A strand-rich protein face poses a mixed problem for a small helical binder. Phenylalanine, isoleucine, leucine and valine side chains offer greasy surface, but acidic and amide side chains sit among them, and backbone groups in the strands can also take part in hydrogen bonds. A binder must cover the first kind of surface without leaving the second unsatisfied. The target here is a DUF1934 domain-containing protein from Mycoplasma, and the binder is a 63-residue helical miniprotein. Structures and binding changes alike are computed, not measured in the lab.

Target sequence: MSKKITFVSNINHNGDTQEISFEAAVEITTYEGFTVYEFKEPNMNVMNRIEIAPEYANIFAGPSTINLELNKTIAIQYETPQGILLLDSYLEEMDCTDENNVKFQYTLSQQDQIVGRYNITLKIEG

Starting binder: QRRKFSPETLKILRRLLKENIGNFVRFKKRVKEVFKNKEEARDLISYVAYNIAFGGYEKLLEQ

Predicted starting complex, target first:
């Protein structure tokens, strides 16, 4: 039976917060200690695979990969057809004790400037 | 707050993205200079930040 994900992203940039949310069909599997959520982001029609563990998260979204590790800065080479964006990721919080209600918070930055601070909720029904 | 932007606004945003490939700091500065409404400028920056994280960035550049 297919499950549904309710995805909520709150993004803070210099005091402004923008919320983007949607519902989508989700496939949930287990891989190497990660709970894996696969769904299509409906605004841009991009496949997302989010891998969640207590101290790690990986976001595969179309051609991009964002690796997150709790309380650690990770260098990311964000490739696009137009060029490479050099970013740093930092996972600030992870609550995955309930795989049907995951919450995590991370930043992406460049040269000590915040690109975004992301508060993500994954809620599973079905 | 704003989920949708006009085609004219998106054309300007795309131009600024292309002019500042690989340099989000300079891109952000240019958005604030070009878009006089501070709330609109912040919304556009957040919209780009969302798409960087969840795979829409490439599609912003295509238009």
């Amino acid at each position: 039976m297919s499950k549904k994900i309710t995805f909520v992203s709150n993004i803070n940039h210099n005091g402004d917060t923008q919320e983007i949310s949607f519902e989508a069909a989700v496939e949930i599997t287990t891989y190497e200690g990660f709970t894996v959520y696969e769904f299509k982001e409906p605004n841009m029609n991009v496949m997302n695979r989010i891998e969640i563990a207590p101290e790690y998260a990986n976001i595969f979204a179309g051609p991009s990969t964002i690796n997150l590790e709790l309380n650690k800065t990770i260098a990311i080479q964000y490739e696009t057809p137009q060029g490479i964006l050099l970013l740093d990721s930092y996972l600030e919080e992870m609550d995955c004790t309930d795989e049907n209600n995951v919450k995590f918070q991370y930043t992406l930055s460049q040269q000590d400037q915040i690109v975004g601070r992301y508060n993500i909720t994954l809620k599973i029904e079905g | 707050q704003r989920r949708k932007f006009s085609p004219e606004t998106l054309k300007i945003l795309r131009r600024l993205l292309k002019e500042n490939i690989g340099n989000f700091v300079r891109f952000k500065k240019r958005v604030k200079e070009v878009f006089k409404n501070k709330e609109e400028a912040r919304d556009l920056i957040s919209y780009v930040a969302y798409n960087i994280a969840f795979g829409g960035y490439e599609k912003l550049l295509e238009q």

The starting binder is the first current lead. Each candidate carries one or more mutations on the current lead and replaces it only if predicted to bind better.

The first candidate is Y50L, in helix 3. In simulations of the complex with the target, the Y50L variant is predicted to bind far less favorably than the current lead. The binder's Tyr50 packs against the target's Ser9, Ile11, Ile20 and Glu41, and also hydrogen-bonds to Glu41. With Leu50, the model no longer places the binder with confidence. Leucine is greasy but has no hydroxyl, so the lost polar contact with Glu41 is a likely contributor.

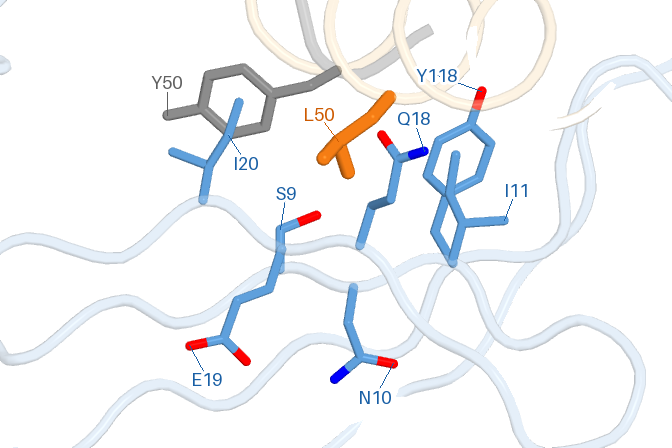
Y50L near the target's Ser9, Ile11, Ile20 and Glu41, with the old side chain in gray, the new one in orange and target residues in blue. The close-ups each come from a single predicted structure, whose polar contacts are dashed; the text goes by what most predictions agree on, which may be fewer bonds.

The next candidate is F24H + Y57W, in helices 2 and 4. All told, the F24H + Y57W variant is predicted to bind the target much more weakly. In the current lead, the binder's Phe24 packs on the target's Val115 and its backbone hydrogen-bonds to Gln110, while Tyr57 packs on Tyr78 and Thr80. The double mutant has no reliable predicted placement. Histidine is more polar than phenylalanine and may suit Val115 less well, but the pair does not show which mutation matters more.

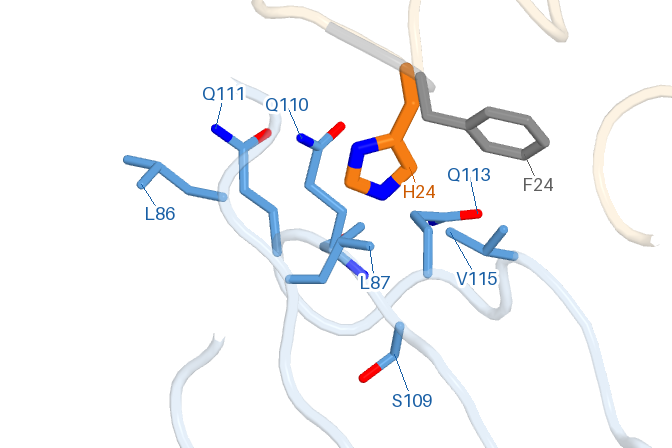
F24H near the target's Gln110, Gln113 and Val115, laid onto the earlier design's pose.

F24E changes the same helix 2 position alone. For the binder in complex with the target, the F24E variant is predicted to be a strongly affinity-reducing change. Phe24 is again the starting point, with its ring on the target's Val115 and its backbone bonded to Gln110. The model finds no trustworthy arrangement for Glu24. A negative charge is probably a poor substitute for an aromatic ring beside a greasy valine.

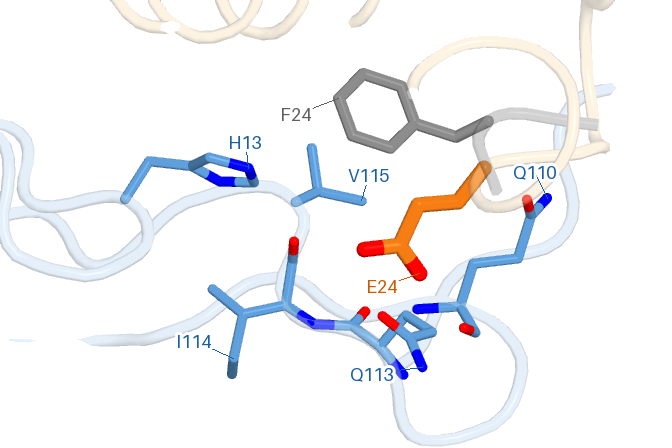
F24E near the target's Gln110, Ile114 and Val115, laid onto the earlier design's pose.

K18Y + Y57F + L60Y changes one residue in helix 1 and two in helix 4. Predicted binding to the target after K18Y + Y57F + L60Y: greatly reduced, tentatively. The binder's Lys18 only grazes the target's Gln82, Tyr57 packs on Tyr78 and Thr80, and Leu60 packs on Met44. The triple mutant's position on the target is left uncertain. The bulkier, more polar tyrosine at position 60 may fit Met44 less well, though the three effects cannot be separated.

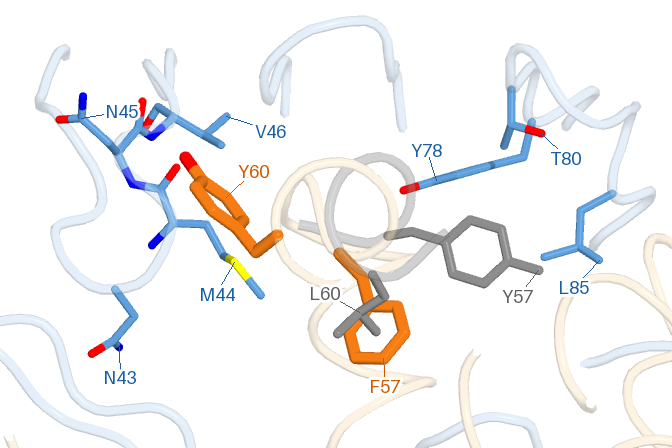
Y57F and L60Y near the target's Met44, Tyr78 and Thr80, laid onto the earlier design's pose.

R3A falls in the loop at the binder's start. In simulations of the complex with the target, the R3A variant is predicted to bind about as favorably as the current lead, which stays in place. Neither Arg3 nor Ala3 makes a lasting contact with the target, so removing the long charged side chain probably costs little at the interface.

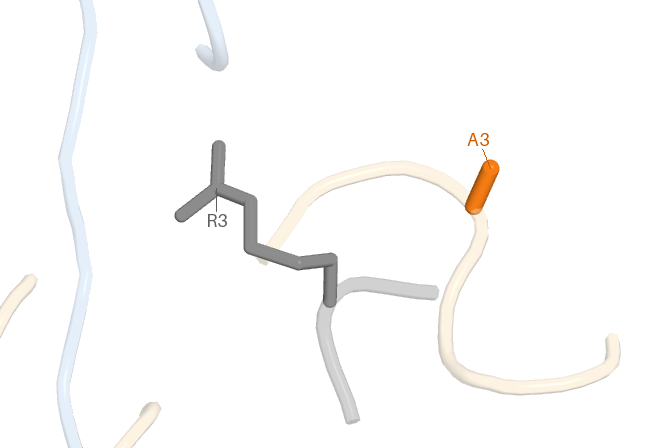
R3A, with the old binder laid onto the new pose and no target residue close enough to be drawn.

Y50I returns to helix 3. All told, the Y50I variant is predicted to bind the target much more weakly. The binder's Tyr50 has the same packing against Ser9, Ile11, Ile20 and Glu41 as before, plus its hydrogen bond to Glu41. Isoleucine leaves the binding pose unresolved. Like leucine, it supplies greasy bulk but neither an aromatic ring nor a hydroxyl, which may be why it cannot stand in for tyrosine.

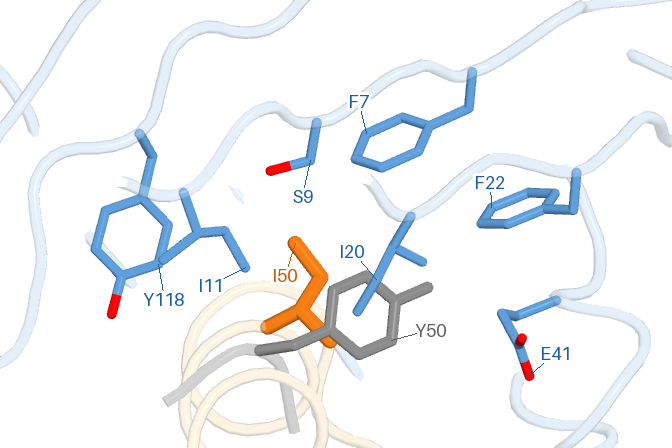
Y50I near the target's Ser9, Ile11, Ile20 and Glu41.

F54Q lies further along helix 3. For the binder in complex with the target, the F54Q variant is predicted to be an affinity-enhancing change, and it becomes the current lead. The binder's Phe54 packs on the target's Phe7, Ile59 and Ile120, while its backbone hydrogen-bonds to Asn48. Gln54 keeps that backbone bond and the contact with Phe7, gives up the two isoleucines, and adds a side-chain hydrogen bond to Asn48. The amide's new polar contact plausibly outweighs the lost greasy packing.

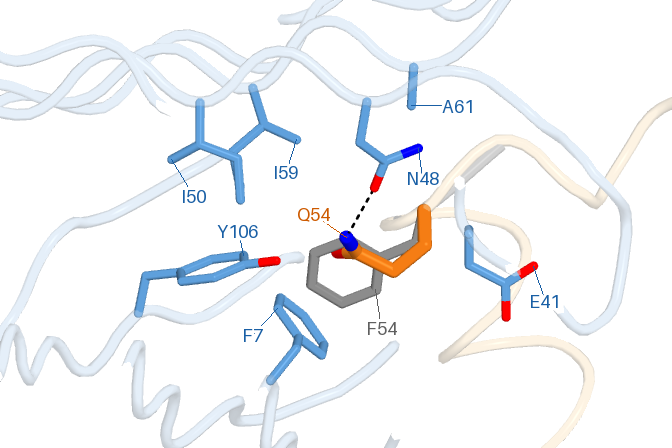
F54Q near the target's Phe7, Asn48 and Ile59.

Y50T + I52A shortens two helix 3 side chains. Predicted binding to the target after Y50T + I52A: greatly reduced, tentatively. Beside Tyr50 and its contacts with Ser9, Ile11, Ile20 and Glu41, the binder's Ile52 packs on the target's Tyr78 and Leu85. The double mutant yields no dependable picture of the complex. Both replacements are smaller, so lost packing is a reasonable explanation, but the share due to I52A is unknown.

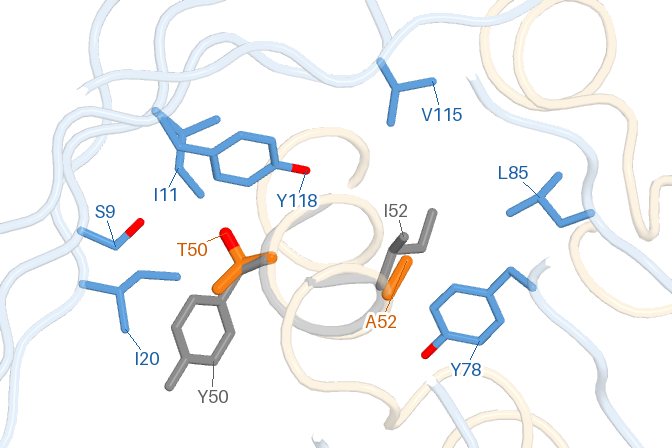
Y50T and I52A near the target's Ile11, Ile20, Tyr78 and Leu85, laid onto the earlier design's pose.

Q1S + G22L changes two loop residues. In simulations of the complex with the target, the Q1S + G22L variant is predicted to bind more favorably than the current lead and takes its place. The binder's Gln1 makes only slight contact with the target's Glu19 and Ser21, whereas Ser1 forms backbone hydrogen bonds to Ser21. Gly22 offers only a backbone hydrogen bond to Gln110; Leu22 keeps it and packs on Gly83, Ile84 and Leu85. Elsewhere, Ala49 gains packing on Tyr118, while Ile21 loses Gly83 and Ile52 loses Leu85. Leucine's added greasy surface probably helps, but the gain belongs to the pair.

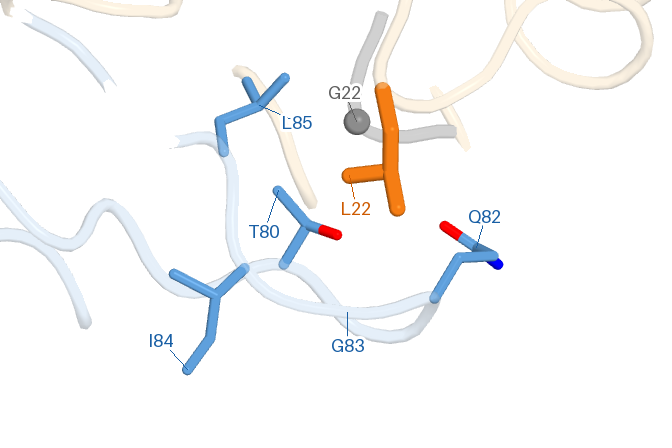
G22L near the target's Gln82, Gly83, Ile84 and Leu85.

R42Q + G56V pairs mutations in helices 3 and 4. All told, the R42Q + G56V variant is predicted to bind the target much more weakly. The binder's Arg42 packs on the target's Asp16 and forms a salt bridge with it; Gly56 just brushes Met44 and Val46. With both changed, the predicted pose is no longer secure. Glutamine cannot replace arginine's positive charge, a plausible source of loss, although valine at position 56 may also contribute.

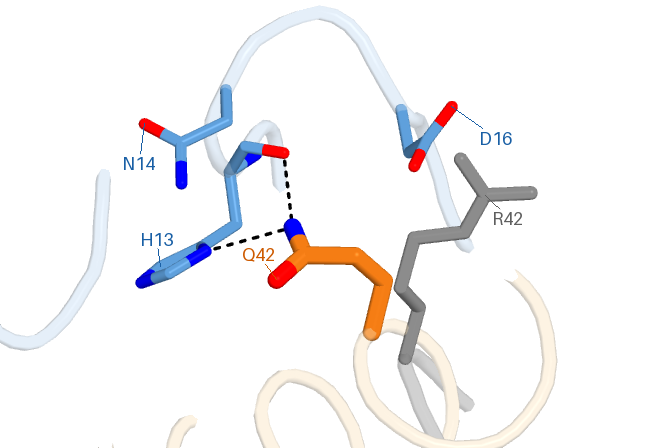
R42Q near the target's His13, Asn14 and Asp16.

K28Q + R42I + Q54F spans helices 2 and 3. For the binder in complex with the target, the K28Q + R42I + Q54F variant is predicted to be an affinity-reducing change. The binder's Lys28 side chain hydrogen-bonds to the backbone of Ile114; Gln28 bonds to that of Val115 instead. Ile42 packs on His13 and Asp16 but loses the salt bridge. Phe54 regains Ile59 and Ile120 but gives up the side-chain bond to Asn48. Phe24 also gains contact with Leu85. The missing charge pair at Asp16 may weigh most, but the combination leaves this open.

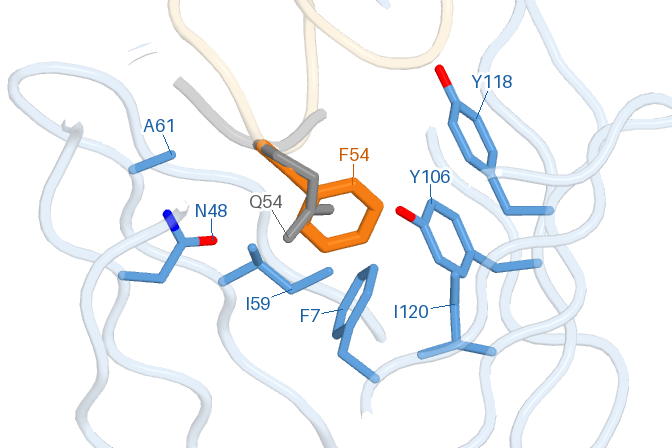
Q54F near the target's Phe7, Asn48, Ile59 and Ile120.

R42K makes a single change in helix 3. Predicted binding to the target after R42K: about unchanged, tentatively, so the current lead stays. Both the binder's Arg42 and Lys42 pack on the target's Asp16 and form a salt bridge with it. Arg2 loses packing on Ile20, and Asp43 loses packing on Gln18, with no clear overall cost. The retained positive charge probably accounts for the similarity.

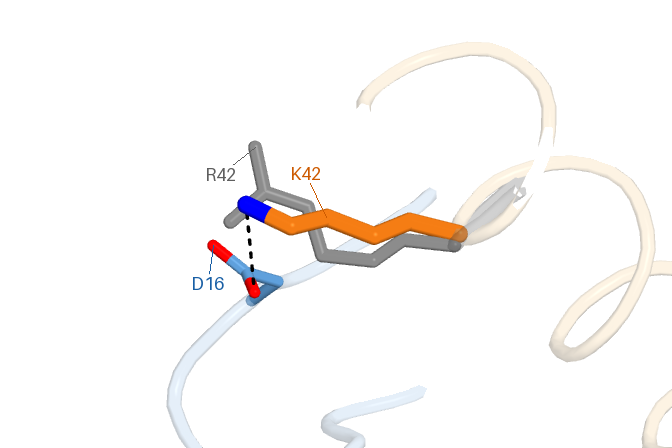
R42K near the target's Asp16.

R2M + K32R + E62R combines two loop mutations with one in helix 2. In simulations of the complex with the target, the R2M + K32R + E62R variant is predicted to bind more favorably than the current lead and replaces it. The binder's Arg2 packs on the target's Ile20; Met2 keeps that contact and adds Asn43. Residue 32 stays at the fringe of Asn14 as lysine or arginine, and residue 62 has no lasting target contact in either form. Leu61 gains packing on Pro81. Methionine's uncharged, flexible side chain may suit Ile20 better, but the improvement belongs to the set.

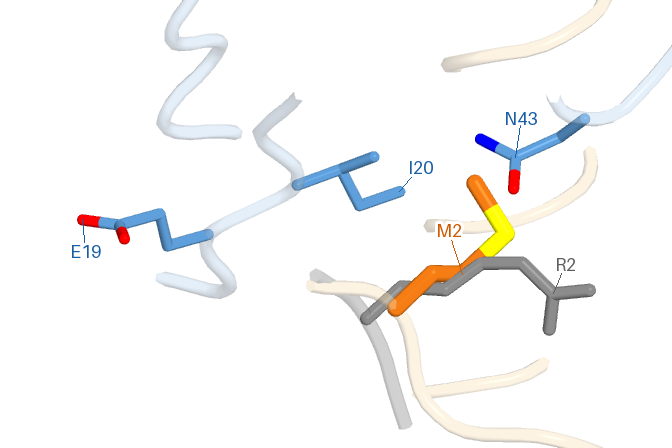
R2M near the target's Glu19, Ile20 and Asn43.

K18R + S46I changes helices 1 and 3. All told, the K18R + S46I variant is predicted to bind the target much more weakly. The binder's Lys18 sits at the margin near Gln82, while Ser46 packs on Ile11 and Gln18. The altered binder cannot be positioned with confidence. K18R preserves charge, so the bulkier, greasy isoleucine at position 46 is the likelier problem, though neither mutation is tested alone.

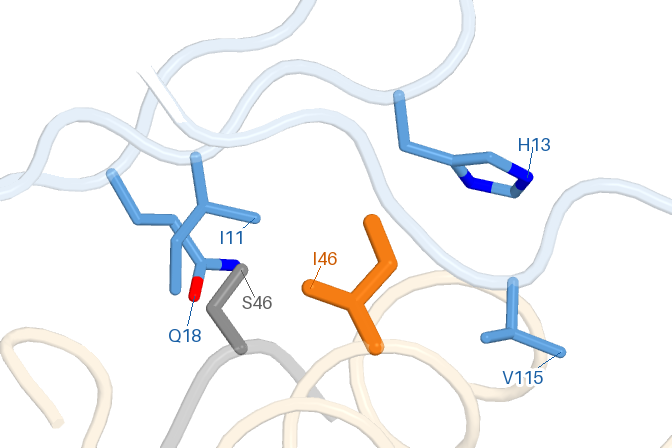
S46I near the target's Ile11, His13 and Gln18.

K28D reverses a charge in helix 2. For the binder in complex with the target, the K28D variant is predicted to be a strongly affinity-reducing change. The binder's Lys28 side chain hydrogen-bonds to the backbone of the target's Ile114. No firm pose emerges with Asp28. Aspartate is shorter and oppositely charged, so it probably cannot take over lysine's role.

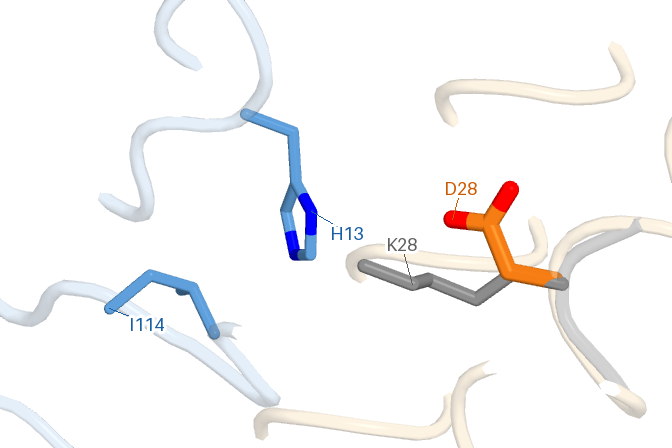
K28D near the target's His13 and Ile114, laid onto the earlier design's pose.

R42K appears again, now on the updated current lead. Predicted binding to the target after R42K: about unchanged, tentatively, and the current lead stays. The binder's Lys42 again matches Arg42 in packing on Asp16 and forming the salt bridge. Asn51 gains packing on Met44, without a clear overall benefit. Either positive side chain appears to serve here.

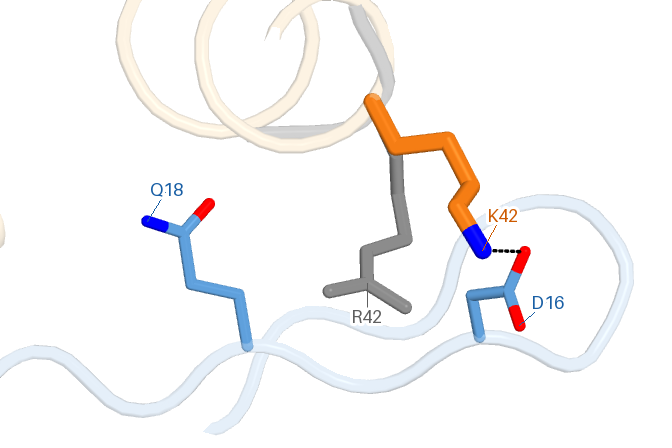
R42K near the target's Asp16 and Gln18.

The overall best is therefore the lead that carries Q1S, R2M, G22L, K32R, F54Q and E62R. It is predicted to bind far better than the starting design, with a confidently modelled interface.

Best design: SMRKFSPETLKILRRLLKENILNFVRFKKRVREVFKNKEEARDLISYVAYNIAQGGYEKLLRQ

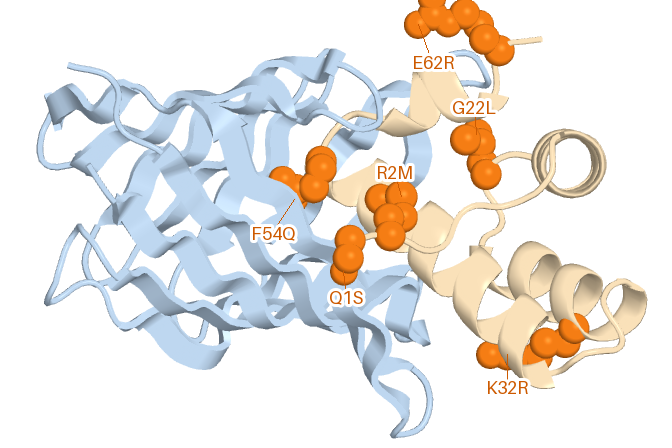
The whole final complex, with the target in pale blue, the binder in pale orange and the side chains that differ from the start as orange spheres.

The predictions favor a binder that pairs greasy packing with well-placed polar groups. At position 50 they favor tyrosine, which reaches Ile11, Ile20 and Glu41; leucine and isoleucine each fail to replace it. At position 24 they favor phenylalanine near Val115 and disfavor glutamate. Position 42 calls for a positive charge facing Asp16, with arginine and lysine about equal; the uncharged replacements fare worse, but only in combinations. Position 28 favors lysine over aspartate, while glutamine remains unresolved.

At position 54, glutamine is favored over phenylalanine, which suggests that a polar partner for Asn48 can be worth more than extra greasy contact. Leucine at position 22, against Gly83 to Leu85, and methionine at position 2, near Ile20, belong to improved combinations, so their separate value is likely but unproven. Position 46 may need to stay small, and Tyr57, Leu60 and Ile52 are best kept until each is tested alone. Position 3, away from the target, tolerates alanine. Above all, the predictions advise against trading the tyrosine at position 50 for plain greasy bulk, or placing negative charge at positions 24 and 28.